Minibinder design against a DinB superfamily protein from Anoxybacillus

This site on the Anoxybacillus DinB superfamily protein sets glutamates among aromatic and aliphatic side chains, spread across helices and loops. A binder has to cover the nonpolar surface without stripping water from charges it cannot pair. Every structure and binding effect described here is computed, and none is measured.

Target sequence: MGLERSLPLFLHISLHRMCDHYLPKLLAAIQCLDENEIWCCETEESHSIGGIILHICEHIHRNALQLSKPTVQFSNGIEEYFPNGHWTSGELCEYVQEIFNEWRAEVEKRLEWDQGVDMHRMYHVVEHTSYHLGQIIDRTKRLKRISFQFCQKGLNEKGLREMIEAKCTK

Starting binder: SDDDPDLSLPGIDELIEKYYQADAASGGNLSDAEAQAFLNAFRRRVRKARKAVERSSDPERVKRLRRVIRFAKARIFQIQAQ

Folding the sequences together gives this model.
């Protein structure tokens, strides 16, 4: 009886990748940077690290709102939204944490209520977060001349799979 | 107090929803007057919540007020970028 539990599995994969894999790395990168480094634009046409982070947060926030209110609508233009702000690294970390926590809560409700989601939009949020996280990590490493030990000190692929499968396969 | 909609989490959530609804209805082309009205409303939340933080010794209330400030400021950044 291999019930195809693809929706619960998809939701758990999305949850753990976002909240247990990407979020800790994003916060670690921000904590390495001072305010000038976060908001500096290398050229008029480049985005600041802070702008990229707020861009990620807007995508996540919209997905959370759509999960709670499926009829909500947004204007075009999010792909061009990379604002420049003046938050400290602490303020930015708190905002990032709050956005991810709101999104997590909405996904957990869908699991609890056994409700469907827009898989295209959620897949895009997960993919989009990973893409921009790579940009942020690479720029942070170059800027600070450091390395991150995510695989040795953080959750790795084996641990993620085990955690997810323990929740889904029964 | 927490009953003031300008200082509450439900109040900031309601204002953000109104902003998104208005922005979507305009196709991303809010008039200057509409955009300015939302900016003024979010800026009012920031000013009032900052004063309330200065006057409060309750750590949990301070956390809620700082969240109001952060979410309002995120919308200010968003509106100014348009």
């Amino acid at each position: 009886m291999g019930l195809e539990r693809s929706l619960p599995l998809f939701l758990h994969i999305s949850l753990h990748r976002m909240c247990d894999h990407y979020l800790p790395k994003l916060l670690a990168a921000i904590q390495c940077l001072d305010e000038n480094e976060i908001w500096c634009c290398e050229t008029e046409e480049s985005h600041s690290i802070g702008g990229i982070i707020l861009h990620i947060c807007e995508h996540i926030h919209r997905n959370a709102l759509q999960l709670s209110k499926p009829t909500v609508q947004f204007s075009n233009g999010i792909e061009e939204y990379f604002p420049n702000g003046h938050w400290t690294s602490g303020e930015l970390c708190e905002y990032v944490q709050e956005i991810f926590n709101e999104w997590r809560a909405e996904v957990e409700k869908r699991l609890e209520w056994d409700q469907g989601v827009d898989m295209h939009r959620m897949y895009h949020v997960v993919e989009h977060t990973s893409y921009h996280l790579g940009q942020i990590i690479d720029r942070t490493k170059r800027l600070k001349r450091i390395s991150f030990q995510f695989c040795q000190k953080g959750l790795n692929e084996k641990g993620l799979r085990e955690m997810i499968e323990a929740k889904c396969t029964k | 107090s927490d009953d003031d909609p300008d200082l509450s989490l439900p109040g900031i959530d309601e204002l953000i929803e109104k902003y998104y609804q208005a922005d979507a209805a305009s196709g991303g082309n809010l008039s200057d007057a509409e955009a300015q009205a939302f900016l003024n409303a979010f800026r009012r939340r920031v000013r009032k919540a900052r004063k309330a933080v200065e006057r409060s010794s309750d750590p949990e209330r301070v956390k809620r007020l700082r969240r109001v400030i952060r979410f309002a400021k995120a919308r200010i950044f968003q509106i100014q970028a348009q």

The 82-residue binder meets the target through its first and third helices. Each variant makes substitutions in the current lead, initially the starting binder, and is compared with it.

The first variant combines p.Ala24Val and p.Ala81Leu. Binder Ala24 rests on target Gln73 and Phe74, and binder Ala81 on target Tyr81 and Pro83. The prediction is a worse binder. The larger side chains find no new partners, while binder Arg70 leaves target Trp87 and binder Arg75 loses its hydrogen bond to target Tyr95. Added bulk may shift the fit.

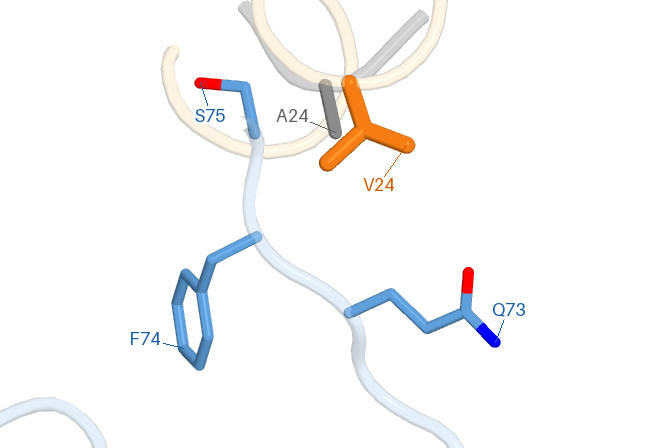
Binder p.Ala24Val beside target Gln73, Phe74 and Ser75, with the old side chain gray, the new one orange and target residues blue. In every panel, a dashed line is a polar contact in that particular model; the description keeps to bonds found in a majority of the models.

The substitutions p.Arg67Gln and p.Arg70Lys alter arginines that form salt bridges with target Glu102 and Glu98, respectively; binder Arg70 also lies against target Trp87, Glu94 and Tyr95. With both applied, binding is presumably much reduced. No reliable bound arrangement emerges. Losing one positive charge and a broad guanidinium group plausibly weakens the hold on this acidic helix.

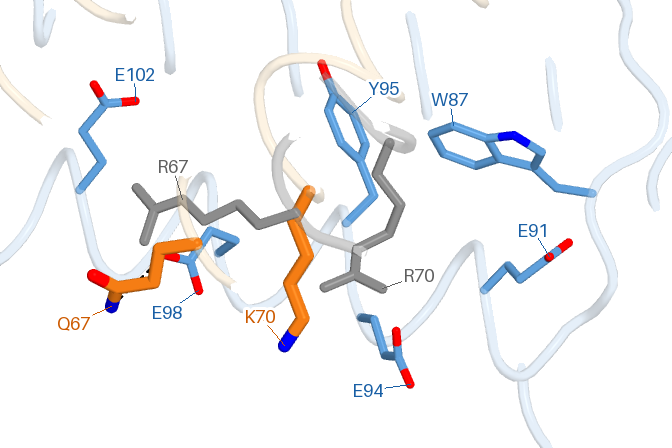
Binder p.Arg67Gln and p.Arg70Lys near target Tyr95, Glu98 and Glu102.

Next come p.Tyr20Asp and p.Asp23Ser. Binder Tyr20 hydrogen-bonds to target Glu58 and covers target Leu65 and Phe74, while binder Asp23 hydrogen-bonds to target Ser75. The computed verdict is greatly worsened binding. The binder cannot be placed with confidence. An acid beside a glutamate and nonpolar groups is a likely liability, though the serine may contribute.

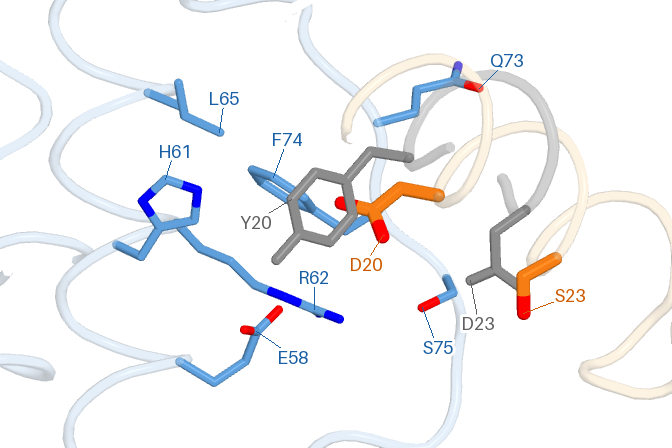
Binder p.Tyr20Asp and p.Asp23Ser near target Glu58, Leu65, Phe74 and Ser75.

The substitution p.Asn40Asp falls in the binder's second helix, at a residue with no lasting target contact. The prediction is essentially no change in binding. The aspartate also stays clear of the target, probably leaving its charge in water.

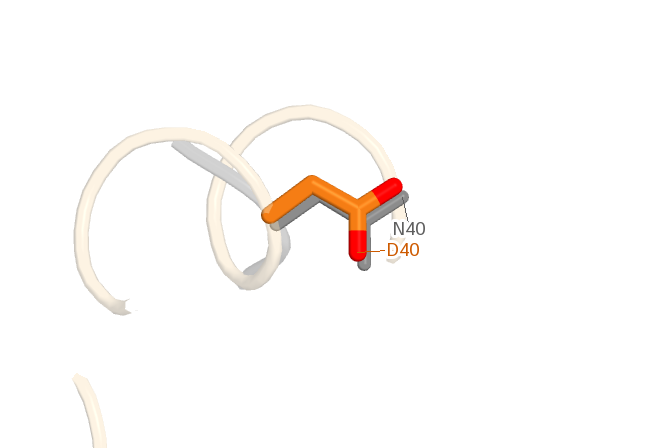
Binder p.Asn40Asp, with no target residue close enough to draw.

In p.Ile16Gln with p.Ala81Glu, the old isoleucine grazes target His61 and the alanine sits on target Tyr81 and Pro83. Binding with this pair is expected to be reduced. Both positions keep their neighbours, but binder Arg70 and Arg75 lose the same contacts as in the first variant. Both variants enlarge binder position 81, hinting that it prefers a small residue.

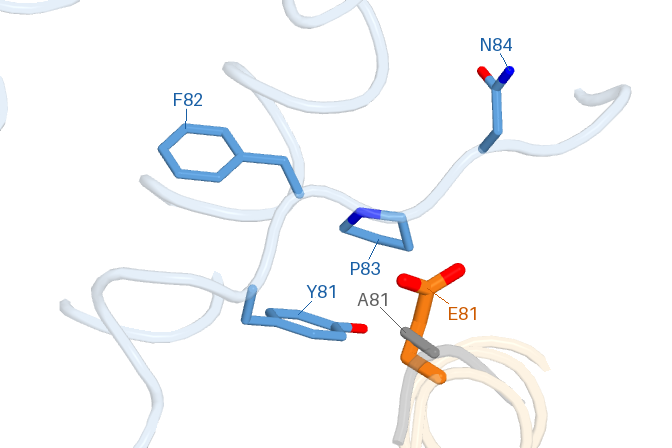
Binder p.Ala81Glu beside target Tyr81 and Pro83.

Another variant pairs p.Arg67Tyr with p.Phe71Ile. The arginine pairs with target Glu102, and the phenylalanine lies across target Tyr95, Glu98, Ile99 and Glu102. Predicted binding comes out much worsened. Binder Tyr67 offers target Glu102 a hydrogen bond in place of the salt bridge, and binder Ile71 reaches only target His61 and Tyr95. Lost charge and thinner packing could both matter.

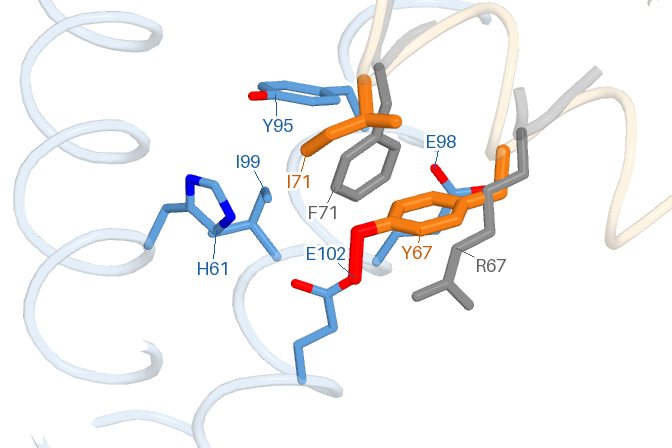
Binder p.Arg67Tyr and p.Phe71Ile near target Tyr95, Glu98, Ile99 and Glu102.

On its own, p.Phe71Trp changes the ring that spans target Tyr95, Glu98, Ile99 and Glu102. The prediction is a better binder. Tryptophan keeps those partners, extends to target His61 and hydrogen-bonds to target Glu98. Its indole seems suited to a nonpolar patch with an acidic rim, supplying both a broad face and an NH donor. This variant becomes the current lead.

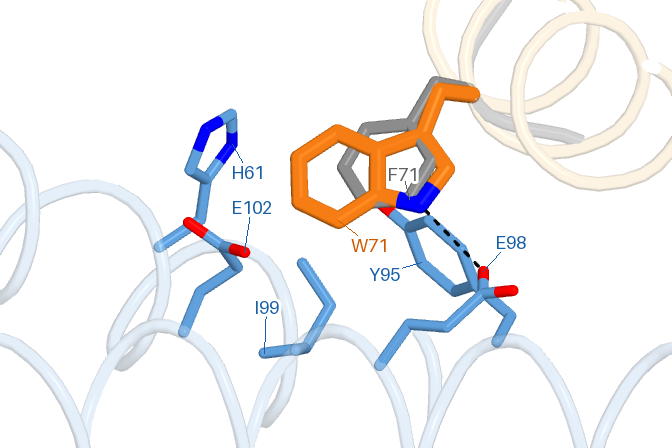
Binder p.Phe71Trp among target His61, Tyr95, Glu98, Ile99 and Glu102.

The pair p.Glu17Asp and p.Ala41Leu changes a glutamate bridged to target Lys69 and an alanine away from the interface. With these applied, binding is presumably maintained. The shorter acid still reaches the lysine, likely helped by that side chain's flexibility, and binder Leu41 makes no sustained target contact.

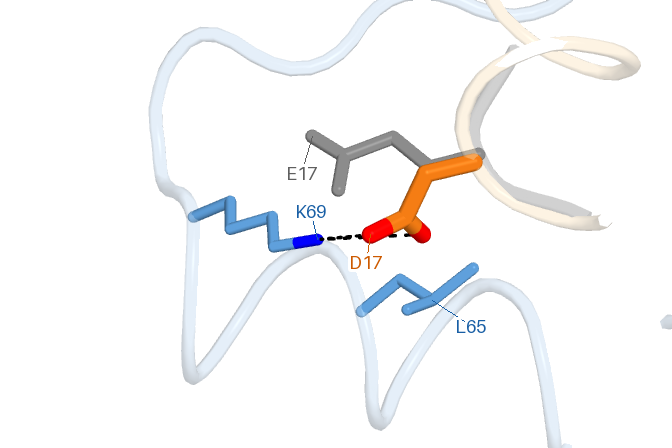
Binder p.Glu17Asp near target Leu65 and Lys69.

With p.Asp23Gln and p.Lys73Ile, the aspartate being replaced hydrogen-bonds to target Ser75, and the lysine lies on target Trp87 while pairing with target Glu91. Computed binding holds steady. The glutamine only brushes the serine, and the isoleucine keeps the tryptophan contact without the salt bridge. Neither polar link appears essential.

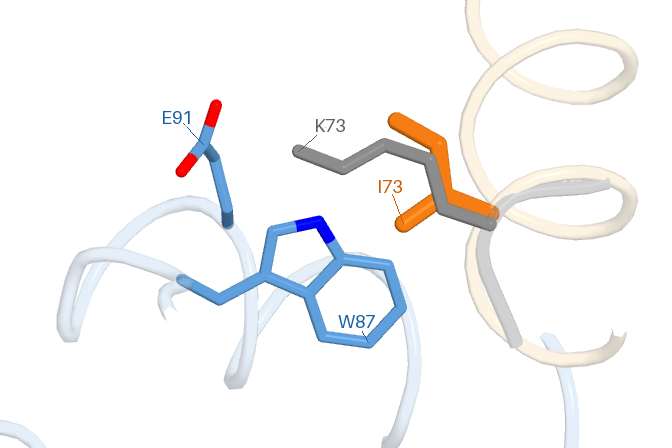
Binder p.Lys73Ile beside target Trp87 and Glu91.

The substitution p.Tyr20Met replaces the ring that touches target Leu65 and Phe74 and hydrogen-bonds to target Glu58. No appreciable change in binding is predicted. Methionine settles against target His61 and Leu65, and binder Arg75 gains a hydrogen bond to that histidine. Nonpolar coverage seems to matter more here than the hydroxyl.

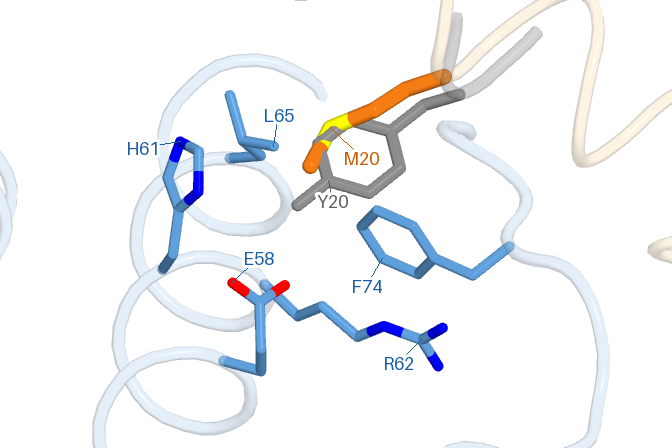
Binder p.Tyr20Met near target Glu58, His61, Leu65 and Phe74.

Now p.Arg67Lys joins p.Phe77Val. The arginine contacts target Glu98 and Glu102, and the phenylalanine touches target Leu54, Pro83, Gly85 and Trp87. With both in place, binding is expected to be enhanced. Lysine preserves the salt bridge to target Glu102, valine touches only target Pro83, and binder Ala74 now meets target Trp87. Removing the ring may let the helix seat better, although neither substitution is tested alone. Both carry forward into the current lead.

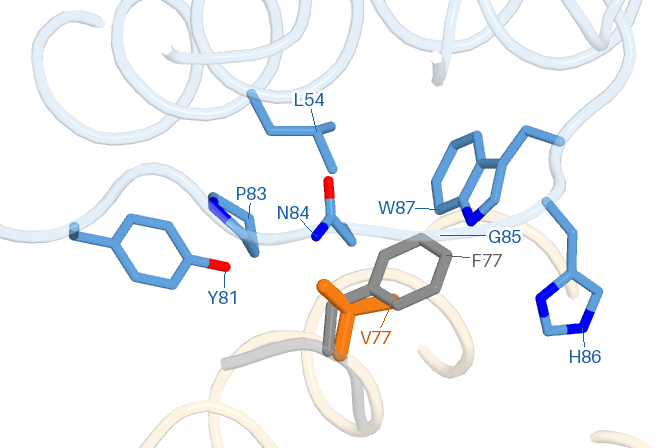
Binder p.Phe77Val near target Leu54, Pro83, Gly85 and Trp87.

The substitutions p.Tyr20Trp and p.Gln78Met replace residues that both hydrogen-bond to target Glu58; the tyrosine also covers target Leu65 and Phe74, and the glutamine target Tyr81. The modelled verdict is steady binding. Binder Trp20 lies on target His61, Leu65 and Phe74, while binder Met78 packs against target Tyr81 and hydrogen-bonds to it through the backbone. These contacts may offset the lost bonds to the glutamate.

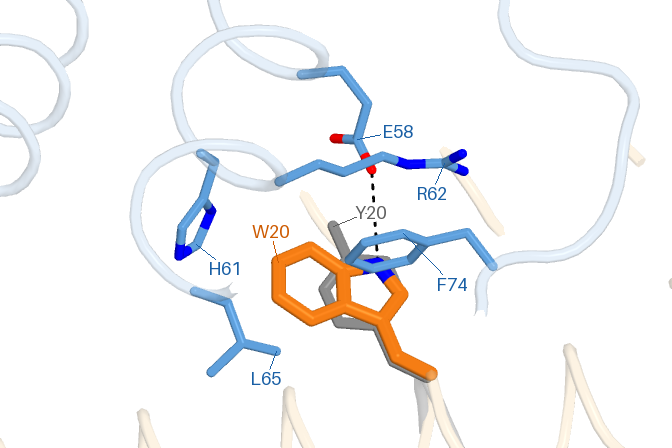
Binder p.Tyr20Trp near target His61, Leu65 and Phe74.

In p.Asp23Leu with p.Arg70Trp, the old aspartate bonds to target Ser75, and the arginine rests on target Glu94 and Tyr95 while pairing with target Glu98. The pair is predicted to give a worse binder. Leucine scarcely reaches the serine. The new tryptophan spreads onto target Trp87 and Glu91 and hydrogen-bonds to target Glu94, but target Glu98 loses both the salt bridge and its hydrogen bond from binder Trp71. Wider coverage apparently cannot repay that loss.

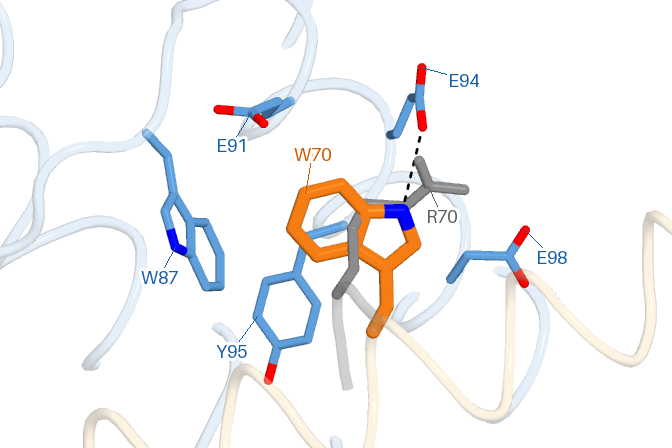
Binder p.Arg70Trp near target Trp87, Glu91, Glu94, Tyr95 and Glu98.

The next pair is p.Trp71Ser and p.Ala74Leu. The tryptophan stretches from target His61 to Glu102, and the alanine nestles against target Trp87 and Tyr95. With these applied, binding is presumably sharply reduced. Serine makes no lasting contact, and leucine gains no partners. Vacating the indole's patch is probably costly, and the leucine may crowd the target's rings as well.

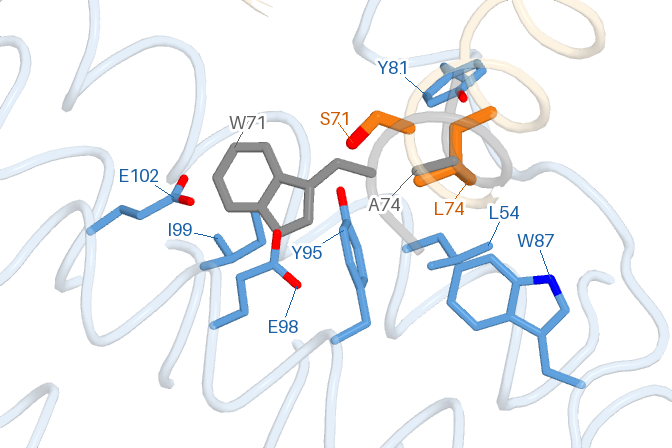
Binder p.Trp71Ser and p.Ala74Leu near target Trp87, Tyr95, Glu98 and Ile99.

Alone, p.Trp71Arg exchanges the indole that covers target His61, Tyr95 and Ile99 and bonds to target Glu98. Predicted binding is worsened. Arginine forms salt bridges with target Glu98 and Glu102 but gives up the packing, and binder Lys67 loses its own bridge to target Glu102. Charge seems a poor replacement for aromatic surface here, and neighbouring cations may compete.

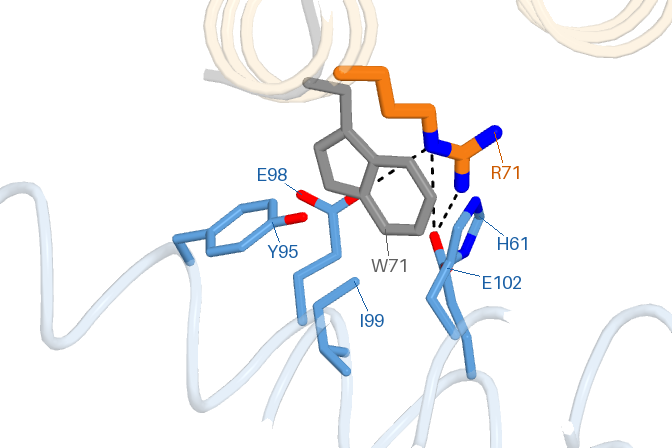
Binder p.Trp71Arg near target Tyr95, Glu98, Ile99 and Glu102.

The substitutions p.Lys67Arg and p.Gln78Phe alter the lysine paired with target Glu102 and the glutamine that bonds to target Glu58 and touches target Tyr81. The prediction is about the same binding. Arginine keeps the salt bridge, and phenylalanine packs against target Glu58 and Tyr81. Either cation seems adequate at binder position 67, pointing tentatively to p.Phe77Val as the source of the earlier gain.

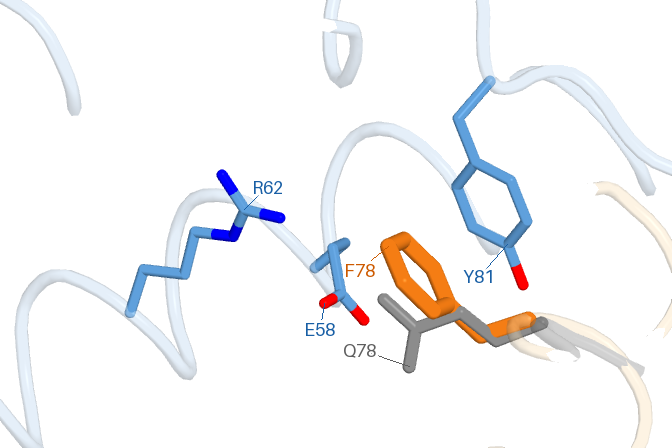
Binder p.Gln78Phe near target Glu58, Arg62 and Tyr81.

The substitution p.Glu17Leu removes the acid paired with target Lys69. With it applied, binding is expected to be maintained. Leucine leans on the lysine instead, suggesting that the salt bridge adds little or that packing compensates for it.

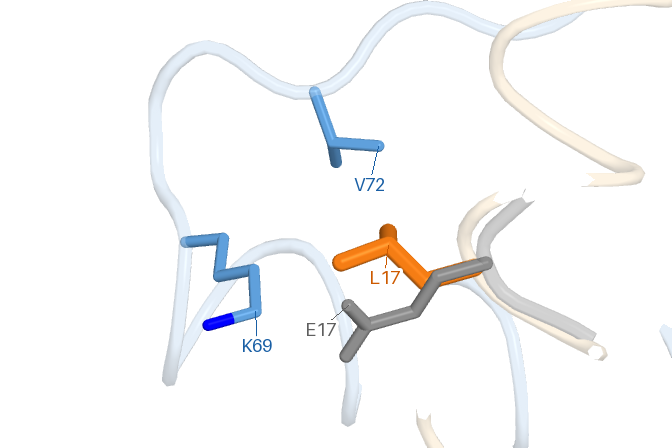
Binder p.Glu17Leu near target Lys69 and Val72.

Combining p.Asp23Arg with p.Ala74Leu changes the aspartate bonded to target Ser75 and the alanine against target Trp87 and Tyr95. The computed verdict is severely worsened binding. No dependable complex is obtained. Both variants with binder Leu74 fare very poorly, which suggests crowding, although each carries a second substitution.

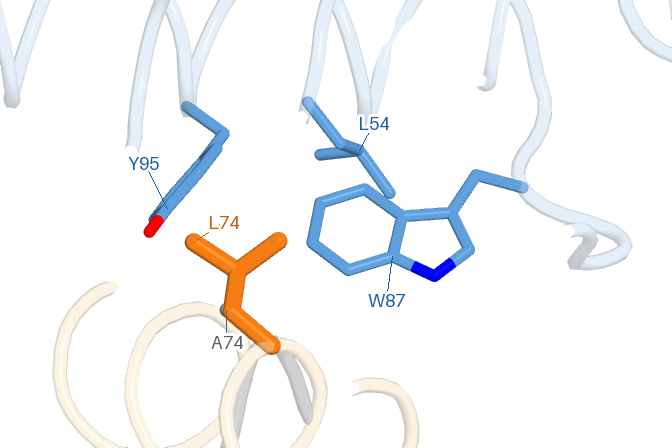
Binder p.Ala74Leu laid onto the earlier design's pose, near target Leu54, Trp87 and Tyr95.

The best design overall carries p.Arg67Lys, p.Phe71Trp and p.Phe77Val. It has a confidently modelled interface and is predicted to bind better than the starting binder.

Final binder: SDDDPDLSLPGIDELIEKYYQADAASGGNLSDAEAQAFLNAFRRRVRKARKAVERSSDPERVKRLRKVIRWAKARIVQIQAQ

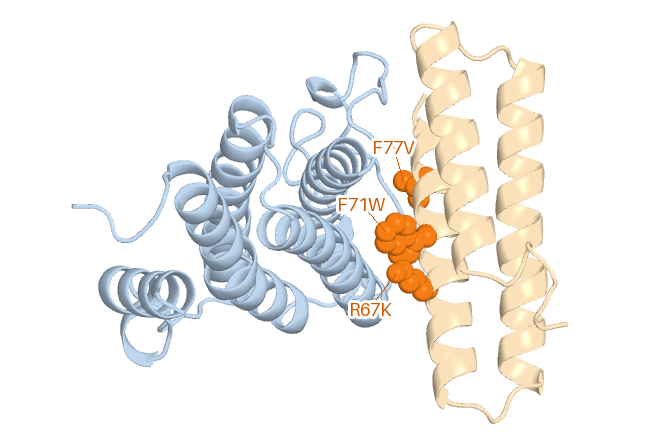
The final complex, with the target pale blue, the binder pale orange and side chains that differ from the start as orange spheres.

The predictions favor an interface centred on the binder's third helix. The clearest preference is for tryptophan at binder position 71, covering target His61, Tyr95 and Ile99 while donating a hydrogen bond to target Glu98. Around it, they favor lysine or arginine at binder position 67 for target Glu102, and arginine at 70 for target Glu98. Binder Arg75 pairs with target Glu58 but is never varied. Toward target Tyr81, Pro83 and Trp87, modest side chains look preferable, with alanine at binder positions 74 and 81 and valine at 77, though this evidence comes from paired substitutions.

On the first helix, the predictions favor a sizeable, largely nonpolar residue at binder position 20 against target Leu65, whether tyrosine, methionine or tryptophan. Binder positions 17, 73 and 78 tolerate hydrophobic replacements without a predicted gain. The changes to avoid are those that give up the aromatic ring at binder position 71 and, less certainly, those that remove the cations at 67 and 70, put an acid at 20 or enlarge the alanines at 74 and 81.